# Mutating a minibinder against a DUF6966 domain-containing protein

The target was a DUF6966 domain-containing protein from Arthrobacter.

Target sequence: MTSRMAQRAADLAMLLGRYGYESEERYFKSVRASLARAEGDPDALKDVSRSILSAYRGMGSLNDLVIMADGQVDMSANDELTLLLRQLRTTAIELATGGPLR

Starting binder sequence: MTREEILERLRRFLEAAEAGGPREALRVFREFRRFYDEISDEDLAGDAEIQDAIDAIFRRRYEVLAELQ

Folding the sequences together gives this model.
Amino acid sequence: MTSRMAQRAADLAMLLGRYGYESEERYFKSVRASLARAEGDPDALKDVSRSILSAYRGMGSLNDLVIMADGQVDMSANDELTLLLRQLRTTAIELATGGPLR
Amino acid sequence: MTREEILERLRRFLEAAEAGGPREALRVFREFRRFYDEISDEDLAGDAEIQDAIDAIFRRRYEVLAELQ
């Protein structure tokens, strides 16, 4: 569960770094590091998950990202971004709210 | 809010974003963002149809932004 979430964060960092979104790349690298530190600690994993979810809300949040290449909206990159953000969000919600078994 | 109420609102947002011009679509997306912030994490987690509807609205936003270039 957490390794899958860490992989999605790594995928997001790689995608965003490739297109020059360095601040967002750094954010997702920090998410991956936070997940590694929280490994084996359920309360810490919930805290990291809630922090991730807070980044999806409000103005200027992750949901507001648009990947531009050569001055144009890159549709395939934004489709990949949407998929990765959905996957990370879904896992974070499961960890923050107690998961499917509960 | 009930699942059906959430889905109806999301479908209306997508329809509105598709019906108008780019400026109206951008206004719709701001209203959608406020609504998104009201949906609980629990409601988001449990429903693939809600997630699919949300993703469709964000995909429409990328299309509109591409048109405005």

Every structure and effect on binding described here was computed, not measured.

## Y62F

Binder Tyr62, in helix 3, hydrogen-bonded to the backbone of target Leu65 and lay against target Val66, Met75 and Asn78. After Y62F, the binder showed a predicted gain in affinity over the starting design and became the reference, the best design so far and the base for further mutations.

Phe62 lost the hydrogen bond but kept the packing, suggesting that this partly hydrophobic patch suited the ring better without its hydroxyl.

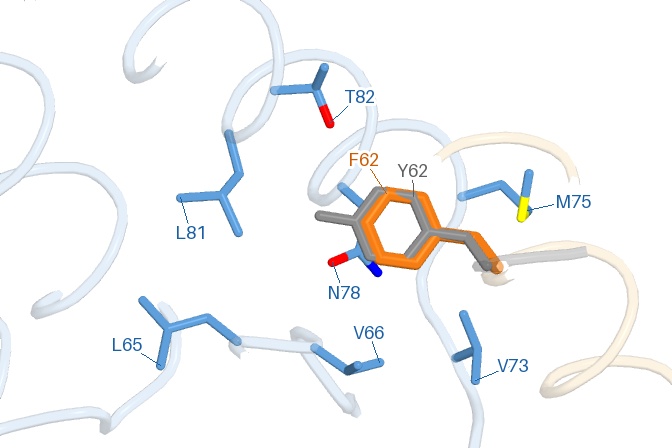
Y62F near target Leu65, Val66, Met75 and Asn78, with the old side chain gray, the new one orange and target residues blue. The close-ups each come from a single predicted structure, whose polar contacts are dashed; the text follows the consensus of the predictions, so the two can differ.

## Q69N

Gln69, the binder's last residue, rested against target Gln72 and Val73. The Q69N design was predicted to bind less tightly than the reference and was dropped.

Asn69 traded that packing for a hydrogen bond to the backbone of target Gly71. The shorter side chain probably lacked the reach to cover the same surface.

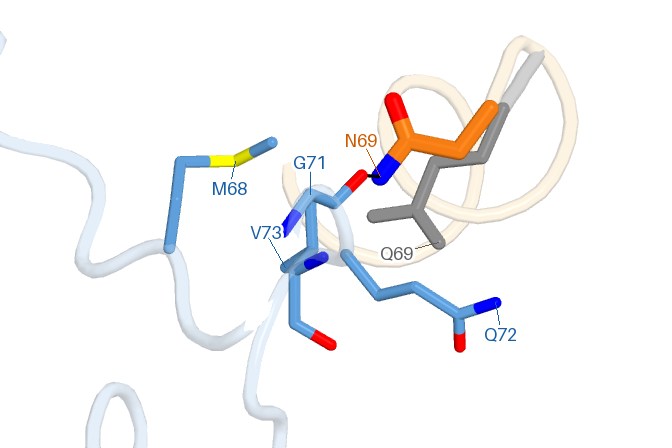
Q69N beside target Gly71, Gln72 and Val73.

## R59E

In helix 3, binder Arg59 touched target Met75 and formed a salt bridge with target Asp79. Modelled against the target, R59E gave a large loss in affinity and was discarded.

Glu59 put a negative charge close to that aspartate, likely turning attraction into repulsion.

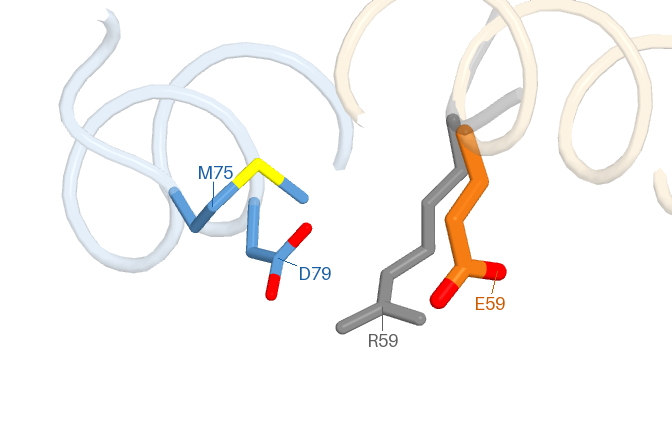
R59E beside target Met75 and Asp79.

## F58Q

Binder Phe58, also in helix 3, leaned on target Asn63. With F58Q, the predicted interaction gained strength, and this design became the reference.

Gln58 hydrogen-bonded to the backbone of target Asn63, so an amide may suit this polar spot better than a ring. Elsewhere, binder Tyr36 exchanged hydrogen bonds to target Asn63 and Arg89 for contact with target Tyr56. Binder Asp41 met target Leu53, and binder Asp55 gained a salt bridge with target Arg89.

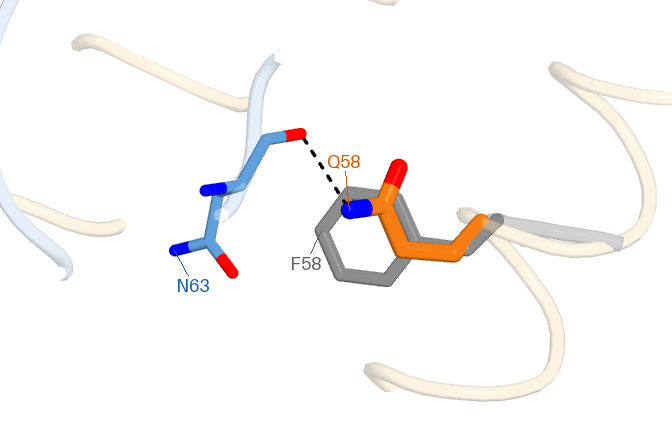
F58Q beside target Asn63.

## A45R

Ala45, in a binder loop, only grazed target Ile93 and Thr97. After A45R, computed affinity rose above that of the reference, and the mutation was kept.

Arg45 lay along target Ile93, Glu94 and Thr97, forming a salt bridge with the glutamate and a hydrogen bond with the threonine. Its length and charge probably engaged a helix surface that alanine could hardly reach.

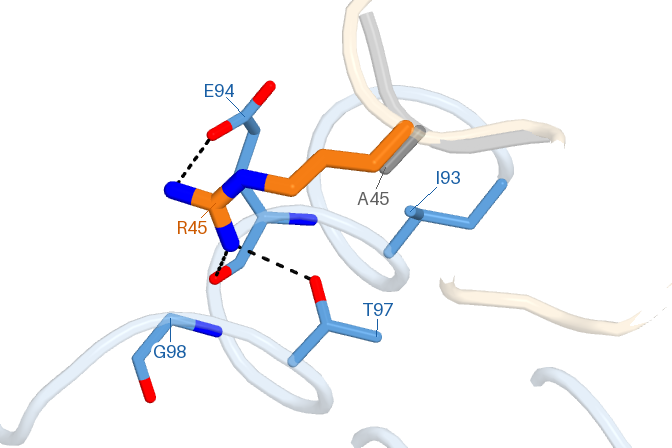
A45R beside target Ile93, Glu94 and Thr97.

## I54K

Binder Ile54, in helix 3, made only glancing contact with target Arg89. The I54K design was predicted to bind far less tightly than the reference and was set aside.

It could not be placed reliably on the target, leaving its contacts unknown. Lysine may have repelled the arginine or removed hydrophobic support within the binder.

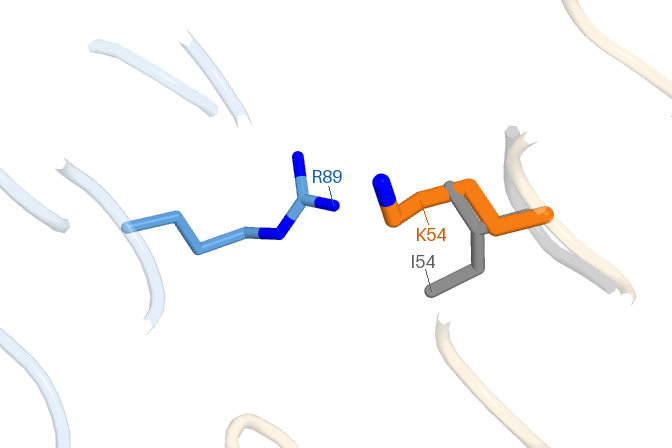
I54K laid onto the earlier design's pose, near target Arg89.

## R33Y

In helix 2, binder Arg33 touched target Met59 and formed a salt bridge with target Asp64. Modelling R33Y returned a loss in affinity, so the reference stood.

Tyr33 instead contacted target Asn63 and hydrogen-bonded to its backbone. Binder Tyr36 lost its packing against target Tyr56 and Arg57, and binder Asp55 its salt bridge with target Arg89. Giving up the charge pair with target Asp64 likely contributed to the decline.

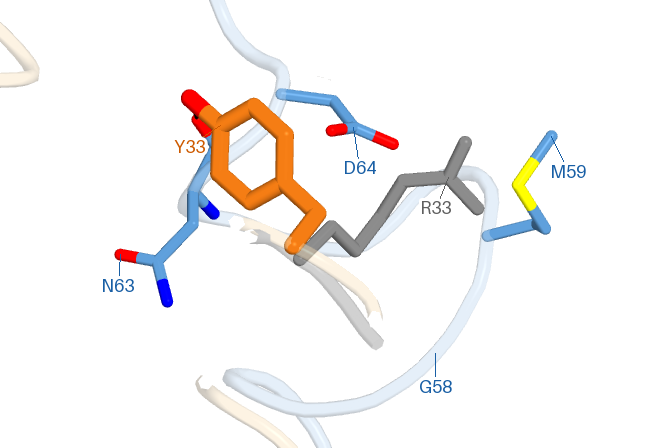
R33Y beside target Met59, Asn63 and Asp64.

## R59N/F62K/L65F/A66G

Along binder helix 3, Arg59 met target Met75 and Asp79, while Phe62 covered target Val66, Met75 and Asn78. Binder Leu65 and Ala66 touched target Val66 and Val73, respectively. With R59N/F62K/L65F/A66G, the predicted interaction lost much of its strength, and the reference was retained.

No dependable binding arrangement emerged. Removing a salt-bridge partner and putting charge on a hydrophobic patch are plausible causes, but no single mutation can be blamed.

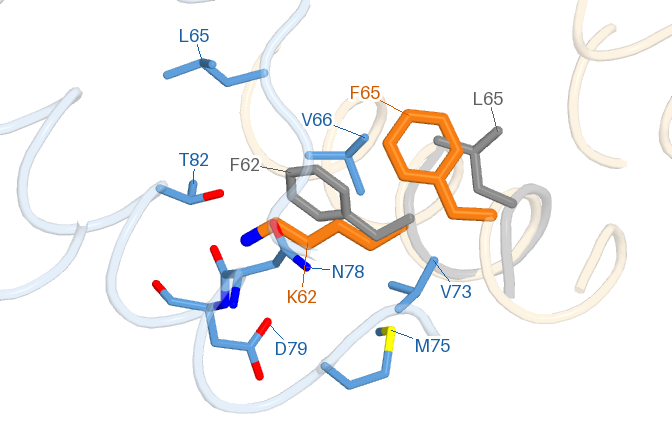
F62K and L65F laid onto the earlier design's pose, near target Val66, Val73, Met75 and Asn78.

## E67A

Binder Glu67, late in helix 3, had no lasting contact with the target. After E67A, predicted affinity was about level with the reference, and the mutation was not kept.

Ala67 was similarly uninvolved, which probably explains why so little changed.

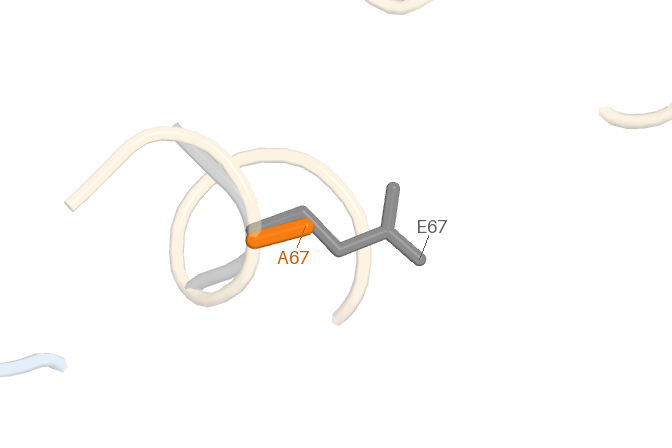
E67A, with no target residue close enough to draw.

## E15A/R34D/E38S/I50A

Binder Glu15 (helix 1), Arg34 (helix 2) and Ile50 (helix 3) made no persistent target contact, while Glu38 (helix 2) brushed target Arg57. The E15A/R34D/E38S/I50A design was predicted to bind more tightly and became the reference.

The new residues engaged the target no more than the old, although binder Gln51 gained contact with target Thr90. The contacts do not clearly explain the improvement, and no mutation can be credited alone.

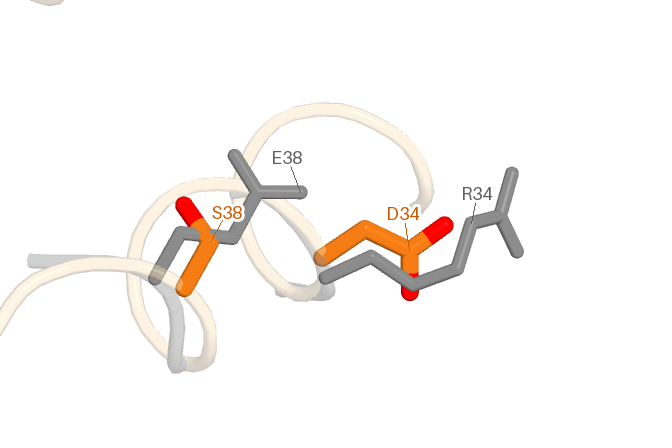
E38S and R34D, with no target residue close enough to draw.

## R61H

From helix 3, binder Arg61 hydrogen-bonded to the backbone of target Asn63, Asp64 and Leu65 and rested against that aspartate. R61H came out with a large computed loss in affinity and was rejected.

Its position on the target was uncertain. Histidine, shorter and usually neutral, probably could not reproduce arginine's spread of hydrogen bonds.

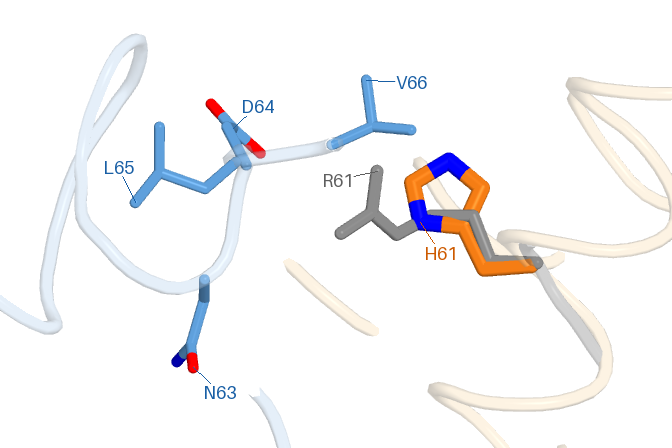
R61H laid onto the earlier design's pose, near target Asn63, Asp64 and Leu65.

## S40F/R59M/A66V/Q69R

Binder loop residue Ser40 skimmed target Arg57, and binder Arg59 paired with target Asp79. Binder Ala66 and Gln69 touched target Val73, with Gln69 also hydrogen-bonding to its backbone and contacting target Gln72. With S40F/R59M/A66V/Q69R, the modelled interaction weakened greatly, so the reference stayed.

The complex was too uncertain to interpret. Losing binder Arg59 again may have mattered, though the accompanying mutations obscure its share.

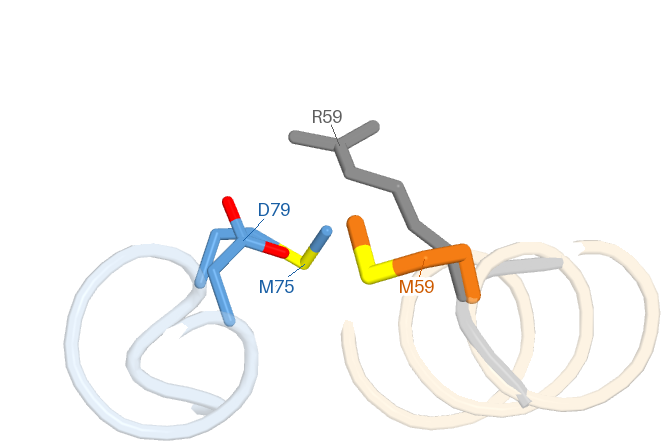
R59M laid onto the earlier design's pose, near target Met75 and Asp79.

## R33K

Binder Arg33 still touched target Met59 and paired with target Asp64. After R33K, the binder roughly matched the reference in predicted affinity, and arginine stayed.

Lys33 lay against target Asp64, kept the salt bridge, and hydrogen-bonded to target Ser61 and the backbone of target Gly58. Together with R33Y, this suggests that positive charge mattered more here than exact shape.

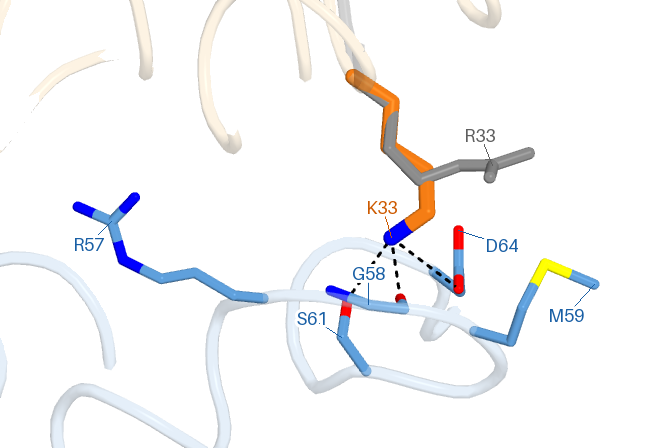
R33K beside target Gly58, Ser61 and Asp64.

## I54Q

Binder Ile54 remained at the fringe of target Arg89. The I54Q design was expected from the modelling to bind less tightly than the reference and was dropped.

Gln54 made only faint contact with target Asn63 and Arg89, and binder Gln51 lost touch with target Thr90. Since lysine also fared poorly, a hydrophobic residue here may help position helix 3.

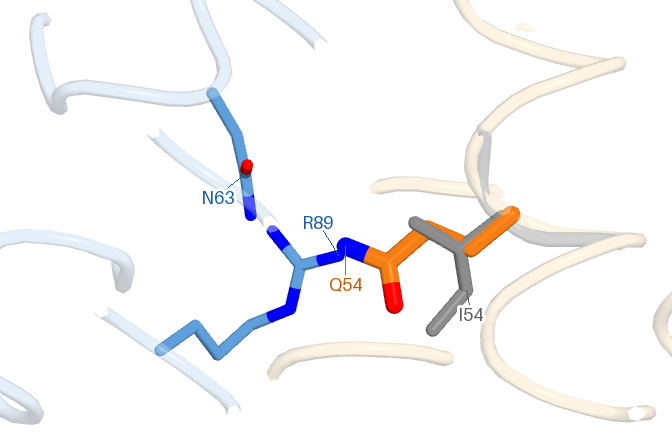
I54Q beside target Asn63 and Arg89.

## I39L/D41N/E42S/D55E

In the binder's loop, the Ile39 backbone hydrogen-bonded to target Arg57, Asp41 paired with that arginine and touched target Leu53, and Glu42 met target Thr97. In helix 3, binder Asp55 contacted target Thr82 and formed salt bridges with target Arg86 and Arg89. With I39L/D41N/E42S/D55E, the predicted interaction was far weaker, and the design was discarded.

No trustworthy placement was found. Neutralizing binder Asp41 or lengthening Asp55 could have disrupted salt bridges, but neither was tested alone.

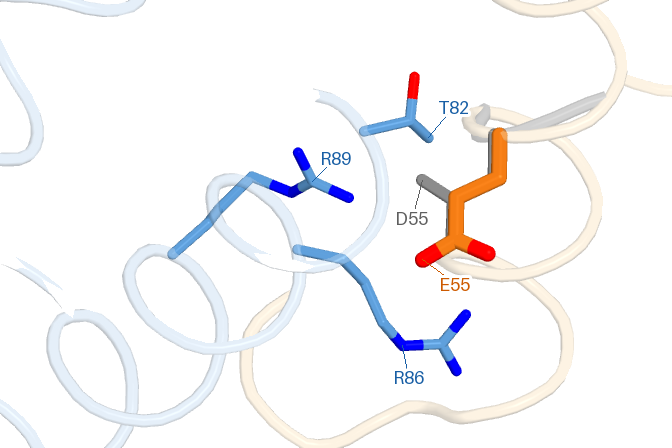
D55E laid onto the earlier design's pose, near target Thr82, Arg86 and Arg89.

## E42D

Binder Glu42 sat against target Thr97. After E42D, computed affinity was about the same, and the reference was unchanged.

Asp42 preserved the contact, which apparently did not need glutamate's extra length.

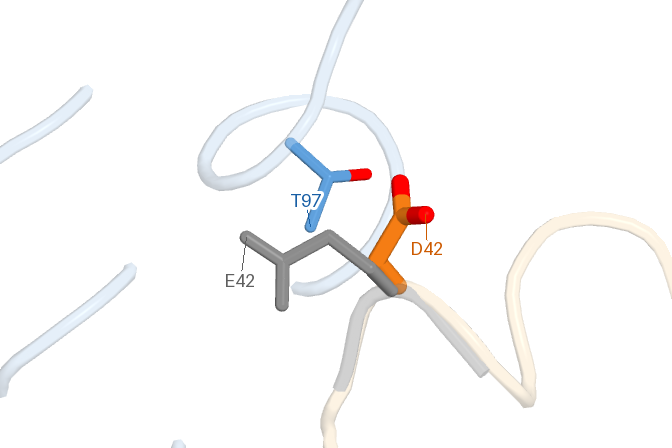
E42D beside target Thr97.

## The final design: E15A/R34D/E38S/A45R/I50A/F58Q/Y62F

The best design carried Y62F, F58Q, A45R and E15A/R34D/E38S/I50A. It was predicted to bind far better than the start, with a confidently modelled interface.

Final sequence: MTREEILERLRRFLAAAEAGGPREALRVFREFRDFYDSISDEDLRGDAEAQDAIDAIQRRRFEVLAELQ

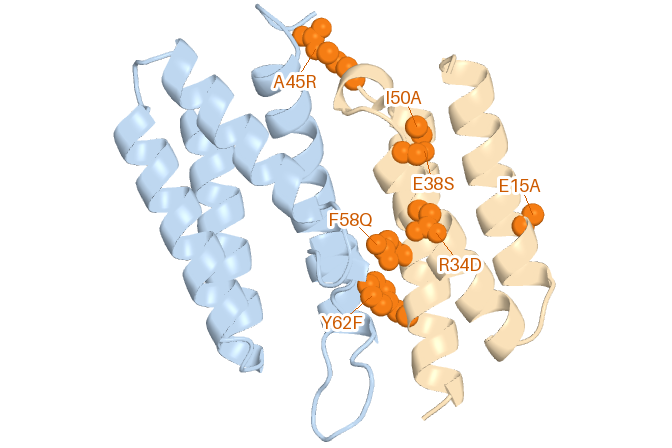
The final complex, with the target pale blue, the binder pale orange and side chains that differ from the start as orange spheres.

## What this target wants

The predictions favored matched charges. On the binder, that meant arginine or lysine at 33 for target Asp64, Arg45 for target Glu94, and Arg59 for target Asp79. Binder Asp41 paired with target Arg57, Asp52 with target Arg86, and Asp55 with target Arg86 and Arg89, though these aspartates were never tested individually.

They also favored hydrogen-bond donors, binder Gln58 and Arg61, along the target backbone from Asn63 to Leu65. Nonpolar binder Phe62, Leu65 and Ala66 covered the patch around target Val66, Val73 and Met75, with binder Gln69 extending the contact.

The changes to avoid, by these predictions, were reversing the charge at binder position 59, replacing the positive charge at 33 with a ring, shortening Arg61 or Gln69, and making Ile54 polar, even though it hardly met the target.